# Designing a minibinder against sarcosine oxidase subunit gamma

The starting design is a helical minibinder of 68 residues that sits against sarcosine oxidase subunit gamma from Tropicimonas, possibly a single domain of that protein. All structures and binding effects described here are computed, and none has been measured.

Target sequence: MSDAARVTAVASGAPAAQVDCLPIQGMITLRGQPTEVAEAIRAATGCGLPEQRGIVFEGERGVAWMSPDEWLLLMPQEMVSECLATLAGELSSSHHLAVEVSDARAMFRISGTGAREALARVCPVDLSPATFAAGEIRRTRLAQVPAAFWIGADGAFRLVCFRSVARYAQDVLENAASGAPVGFFPEG

Starting binder sequence: SIITEELKEKLIKWYKNKYEFDGEEYQKIFKKAVKKNGTIEDLLEELKKYLDPGVIFDLKQYLMYLGV

Modelled complex:
Amino acid sequence: MSDAARVTAVASGAPAAQVDCLPIQGMITLRGQPTEVAEAIRAATGCGLPEQRGIVFEGERGVAWMSPDEWLLLMPQEMVSECLATLAGELSSSHHLAVEVSDARAMFRISGTGAREALARVCPVDLSPATFAAGEIRRTRLAQVPAAFWIGADGAFRLVCFRSVARYAQDVLENAASGAPVGFFPEG
Amino acid sequence: SIITEELKEKLIKWYKNKYEFDGEEYQKIFKKAVKKNGTIEDLLEELKKYLDPGVIFDLKQYLMYLGV
Repeated sequence: MSDAARVTAVASGAPAAQVDCLPIQGMITLRGQPTEVAEAIRAATGCGLPEQRGIVFEGERGVAWMSPDEWLLLMPQEMVSECLATLAGELSSSHHLAVEVSDARAMFRISGTGAREALARVCPVDLSPATFAAGEIRRTRLAQVPAAFWIGADGAFRLVCFRSVARYAQDVLENAASGAPVGFFPEG
Repeated sequence: SIITEELKEKLIKWYKNKYEFDGEEYQKIFKKAVKKNGTIEDLLEELKKYLDPGVIFDLKQYLMYLGV
């Protein structure tokens, strides 16, 4: 049987990737000047300020770069109120906006050996490991809607989009995960 | 509220930075709408024809940050 390991991953009849819509995740949009928000971000999340197109985590809390003056803070939902209070205290003398967006976003976990290829089919992003790795975030179109994705601690992809398009996003992701053949790369 | 020349510049830059992946067609649509409309209310109404509701919500949060 040629390439049995690769055939087993594809030939099981199950999708090469699995898509899960996650429970509500704690999320805060923070806007401000990088030099003014760095200490507040550290106090609220334990994380240093990420580089452009970067995402960093300390345990269950994280910080994603979204634009030169905007970050998405990630945490368990029950910690959002505490984190907002920390930001308010740290930034009381600095111009900023900190808004909980947990309910305004949807988050998906895309896992399995075909996950990278499934995302590549529906996002115009080079997903090769040489171009995209853990610690990086990409903002993109997921088919017709804005989204952002990164590699989580468990090695699976995380993708965030607006809650208003969550059903569309789930349909797009599930179709990509199950609809087309997964490419084979020869094992050397 | 009235869209000043300073606000126009900030909005165009914000969209370019935040939605850089949208390509030239969307950048032109956004820029034209910002320059065409004299009030934030008119701008938002026009942009709803082209942009996802989530993008409109994101723009409203950015306007809140700017104090507008």

The binder meets the target in two regions. The end of its first helix and the following loop, N17 to D22, lie along target R139 to P146 and reach R53, P68 and E70. Its fourth helix runs from target F162 past R31 to H95 and L97. Each trial is compared with the parent sequence, the best design up to that point.

## Trial 1

The binder changes from F to M at position 21 and M to L at position 64, and predicted affinity is much lower. Loop residue F21 lies across target R139, T140, R141 and P146, whereas methionine misses P146. Since L64 still meets target L97, the missing ring is the likelier cause.

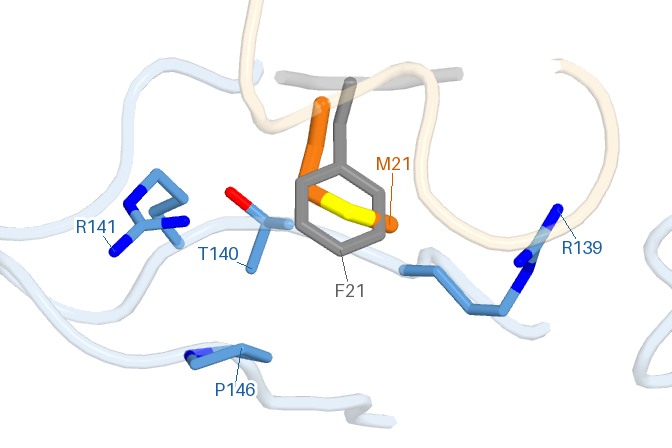
F to M at position 21 beside target R139, T140, R141 and P146, with the old side chain gray, the new one orange and target residues blue. Dashes in these pictures mark polar contacts in a single prediction; the description keeps to bonds found in a majority of the models.

## Trial 2

With N to Q at position 17 and D to N at position 58, predicted affinity is far lower. In the parent, N17 touches target P68, and D58, in helix 4, forms a salt bridge with target R31. Removing that charge may be costly, but the variant cannot be placed reliably.

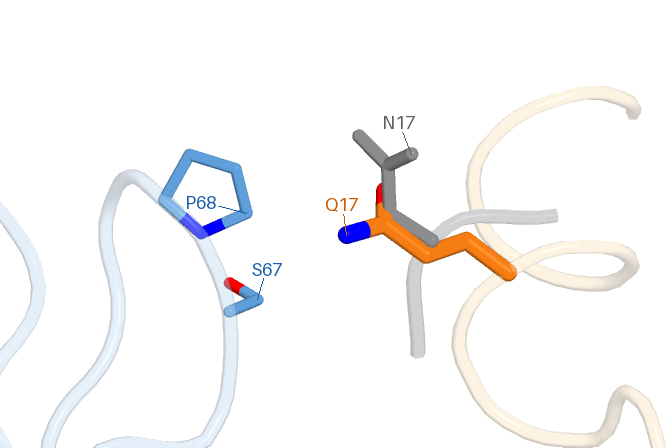
N to Q at position 17, near target S67 and P68.

## Trial 3

Mutating E to Y at position 20 and F to I at position 21 gives much lower predicted affinity. The binder trades salt bridges with target R53 and R139 for a hydrogen bond to the R139 backbone, probably a poor exchange on this basic patch. I21 gains target P124 but loses R139 and P146.

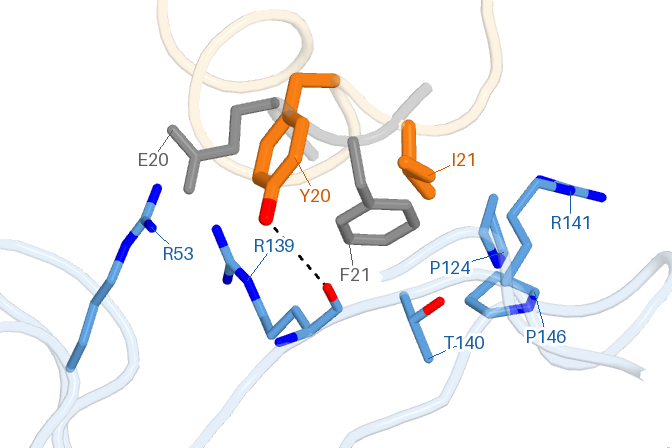
E to Y at position 20 and F to I at position 21, with target R53, R139, R141 and P146.

## Trial 4

For D to S at position 58 with Y to V at position 65, predicted affinity is far lower. No dependable binding arrangement emerges. Serine cannot form the salt bridge to target R31, and valine seems too small to span target R31, G32 and H95 to L97 as tyrosine does.

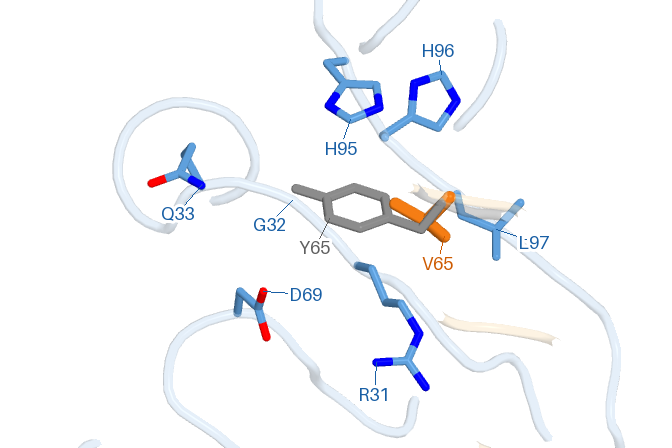
Y to V at position 65, overlaid on the parent's pose near target R31, H95 and L97.

## Trial 5

Pairing D to S at position 58 with M to I at position 64 makes predicted affinity much lower. The binder's placement is again uncertain. The lost charge is a recurring suspect, although a branched isoleucine may also fit poorly where flexible M64 meets target L97.

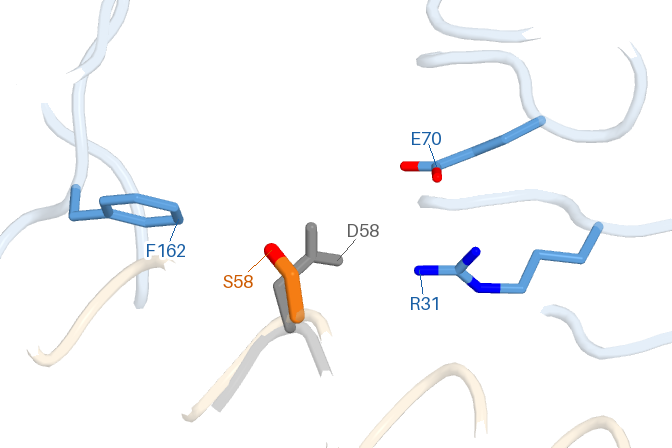
D to S at position 58, overlaid on the parent's pose near target R31, E70 and F162.

## Trial 6

After Y to H at position 19 and P to V at position 53, predicted affinity is far lower. Y19 rests against target P146, which the smaller histidine only grazes, and binder F21 loses P146 too. V53 adds little beyond brushing target S164, and removing proline may alter the start of helix 4.

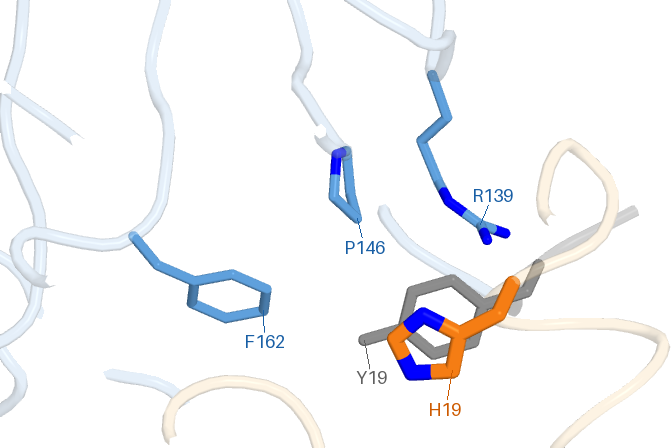
Y to H at position 19, near target R139, P146 and F162.

## Trial 7

The mutations D to W at position 52 and G to A at position 54 leave predicted affinity much lower. Both originals make only slight contact. W52 now meets target V145 and V165 and hydrogen-bonds to the Q144 backbone, while A54 meets F162. However, binder E20 loses its salt bridge to R139 and binder Y62 leaves R31, suggesting that the added bulk displaces the binder.

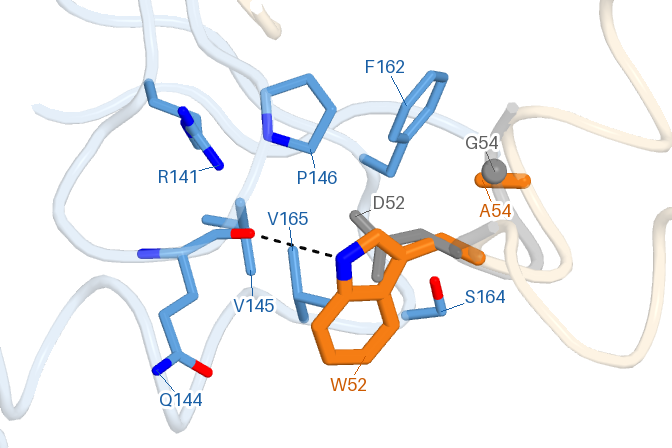
D to W at position 52 and G to A at position 54, with target Q144, V145, F162 and V165.

## Trial 8

Y to M at position 19, together with Y to Q at position 62, yields lower predicted affinity. M19 retains target P146, while Q62 hydrogen-bonds to target R31 in place of tyrosine's packing. Binder D58 switches from R31 to R105, so the ring at 62 may help organize this site.

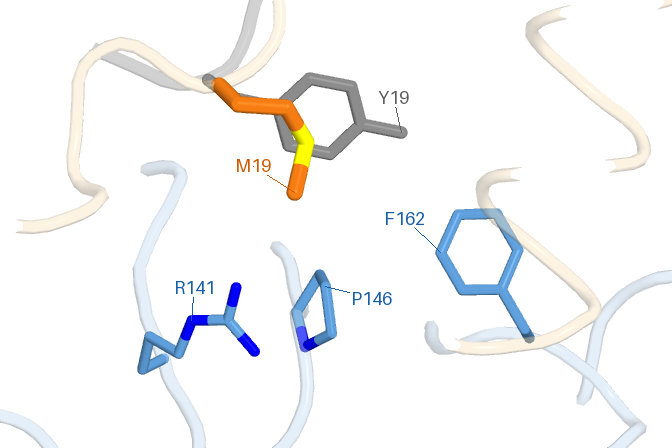
Y to M at position 19, near target R141, P146 and F162.

## Trial 9

With F to Y at position 21 and F to L at position 57, predicted affinity is higher. Y21 keeps the contacts with target R139, T140, R141 and P146, and its hydroxyl may suit these polar surroundings. Position 57, in helix 4, has no consistent target contact either way, so neither mutation can be singled out. Both enter the parent sequence.

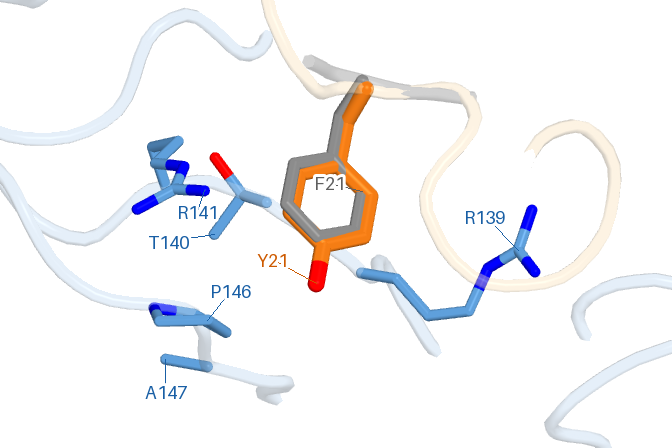
F to Y at position 21, with target R139, T140, R141 and P146.

## Trial 10

Predicted affinity is much lower for Y to D at position 21 with G to F at position 54. D21 gains a backbone hydrogen bond to target R141 but packs only against T140, so charge appears a poor substitute for the ring. F54 reaches target A104 and F162 to S164, yet these new contacts evidently do not compensate.

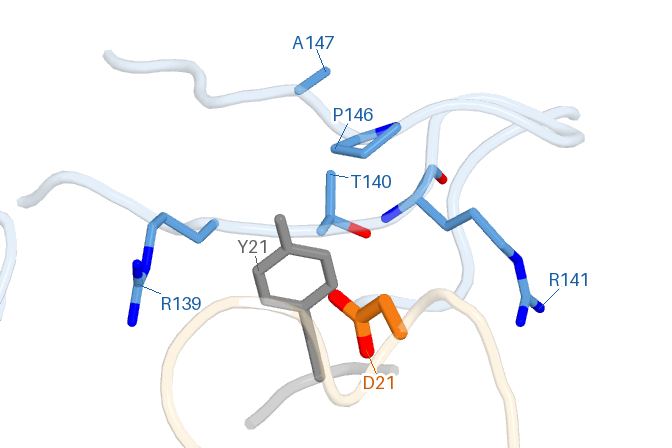
Y to D at position 21, with target R139, T140, R141 and P146.

## Trial 11

When Y to L at position 21 accompanies Y to A at position 26, predicted affinity is lower. Leucine keeps target T140 and R141 but loses R139 and P146. Alanine removes the contact that Y26, in helix 2, makes with R141. Flat rings probably cover these arginines better.

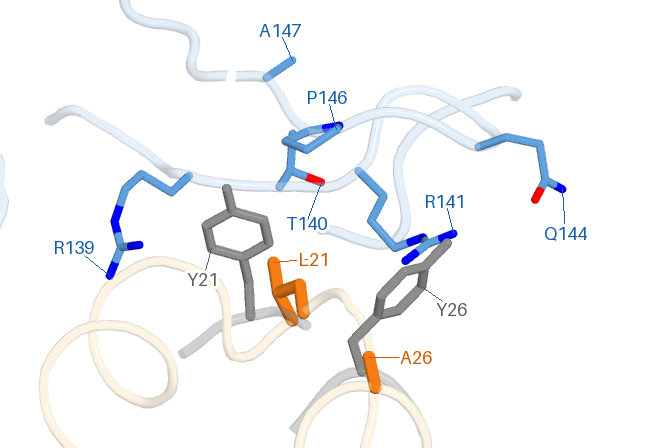
Y to L at position 21 and Y to A at position 26, with target R139, T140, R141 and P146.

## Trial 12

This variant carries Y to V at position 19 and Q to T at position 61, and its predicted affinity is far lower. In helix 4, T61 meets target L97 more firmly than glutamine does, but V19 hardly reaches target P146. Position 19 may need a larger side chain.

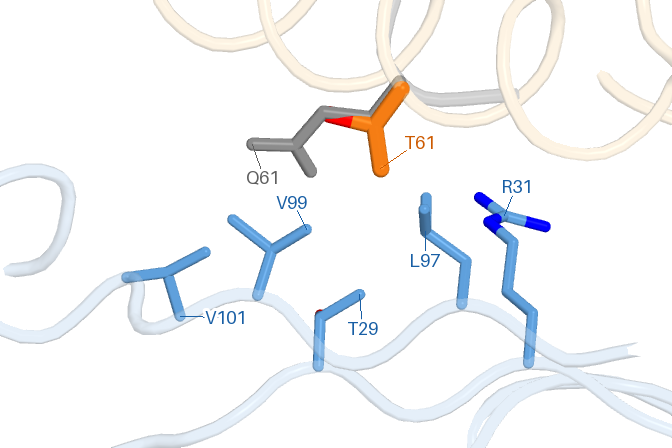
Q to T at position 61, near target R31, L97, V99 and V101.

## Trial 13

Mutating E to I at position 20 and D to E at position 58 results in much lower predicted affinity. Isoleucine forfeits the salt bridges to target R53 and R139. E58 pairs with target R105 instead of R31 and touches F162, suggesting that length matters here as well as charge.

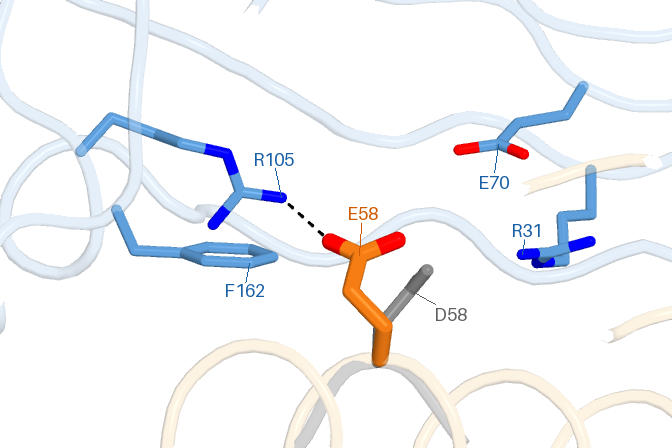
D to E at position 58, with target R31, E70, R105 and F162.

## Trial 14

With E to P at position 20 and Y to D at position 62, predicted affinity is lower. D62 stays against target R31 and adds a salt bridge, but P20 loses hold of target R53 and R139. The new ion pair apparently cannot offset the lost pairs and ring.

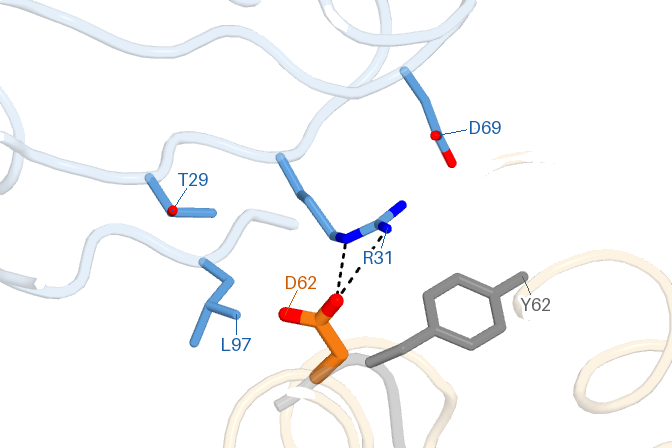
Y to D at position 62, near target R31, D69 and L97.

## Trial 15

The combination of N to H at position 17 and Y to S at position 26 has lower predicted affinity. H17 shifts from target P68 to S67 and adds a hydrogen bond to R139. S26 loses target R141, as alanine does, which may outweigh that gain.

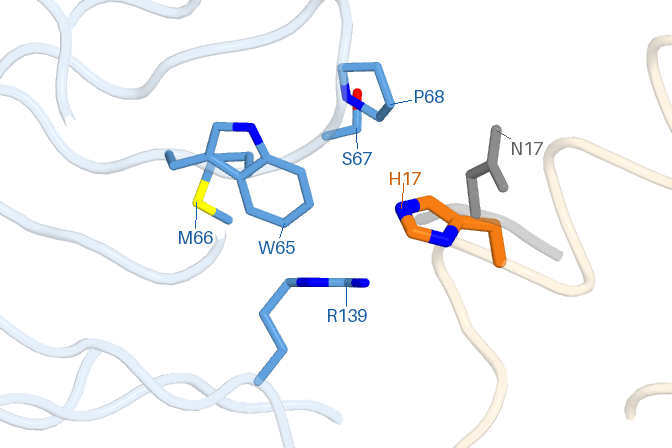
N to H at position 17, with target S67, P68 and R139.

## Trial 16

For N to S at position 37 and L to Y at position 51, predicted affinity is higher. Of these loop positions, 37 stays out of contact and 51 newly brushes target R141. Binder D52 gains target V165, G54 makes a backbone hydrogen bond to S164, and V55 moves from F162 to P146. The benefit may therefore be indirect. Both mutations are carried forward.

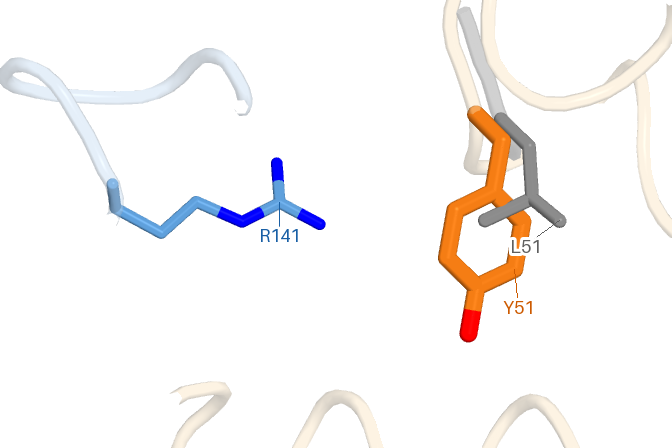
L to Y at position 51, beside target R141.

## Trial 17

Following W to Y at position 14 and G to K at position 38, predicted affinity is higher. Either ring at 14, in helix 1, only skims target R31, and loop position 38 makes no lasting contact, so their own contacts do not explain the result. Elsewhere, binder D52 hydrogen-bonds to target S164, V55 regains F162 and D58 adds R105, while K18 packs less closely. The parent sequence takes both mutations.

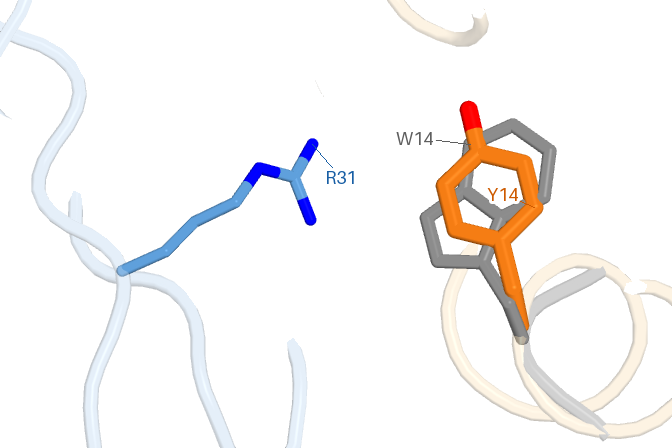
W to Y at position 14, beside target R31.

## Trial 18

Y to F at position 26 with Q to R at position 61 gives far lower predicted affinity. F26 preserves the contact with target R141. Q61 lies lightly against target L97, V99 and V101, whereas arginine brings positive charge close to target R105, making repulsion a plausible cause. Binder D52 also loses its hydrogen bond to S164.

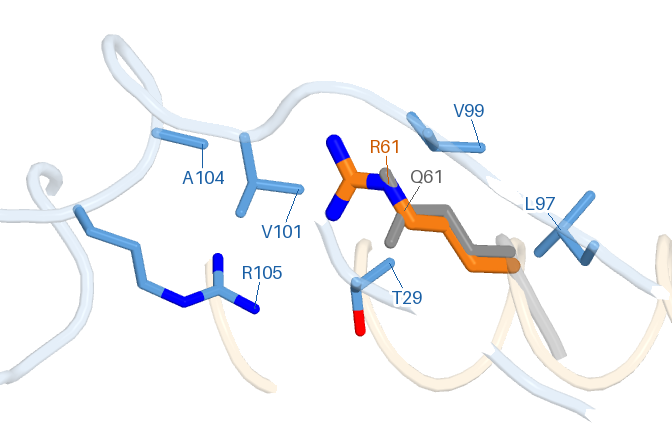
Q to R at position 61, with target L97, V99, V101 and R105.

## The final design

The best design comes from trial 17, with a confidently modelled interface and much higher predicted affinity than the start. It carries W to Y at position 14, F to Y at 21, N to S at 37, G to K at 38, L to Y at 51 and F to L at 57.

Final binder sequence: SIITEELKEKLIKYYKNKYEYDGEEYQKIFKKAVKKSKTIEDLLEELKKYYDPGVILDLKQYLMYLGV

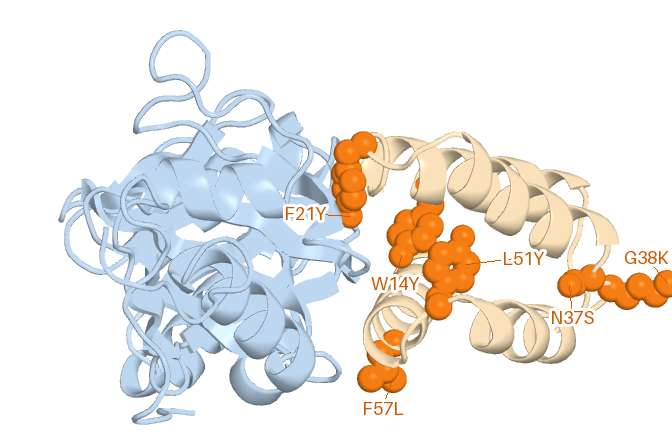
The final complex, with the target pale blue, the binder pale orange and side chains that differ from the start as orange spheres.

## What the target wants from a binder

Because mutations come in pairs, individual preferences remain inferences. The predictions favor a binder that meets the target's arginines with acids and aromatic rings. In the first region, this means E20 against target R53 and R139, D22 and Y26 against R141, Y21 across R139 to R141, and Y19 against P146. Binder N17 and K18 hold R139 through backbone hydrogen bonds.

In the second region, they favor a short acid, D58, between target R31 and R105, Y62 against R31, M64 against L97 and Y65 over R31 and H95 to L97. Compact residues at binder positions 52 to 55 suit the surface around target F162, S164 and V165.

The predictions argue against removing the acids at binder positions 20 and 58, giving up the six-membered rings at 19, 21, 26, 62 and 65, enlarging 52 or 54, and placing positive charge at 61. Every improvement leaves the main contact chemistry intact, through conservative substitutions or mutations outside the core of the interface.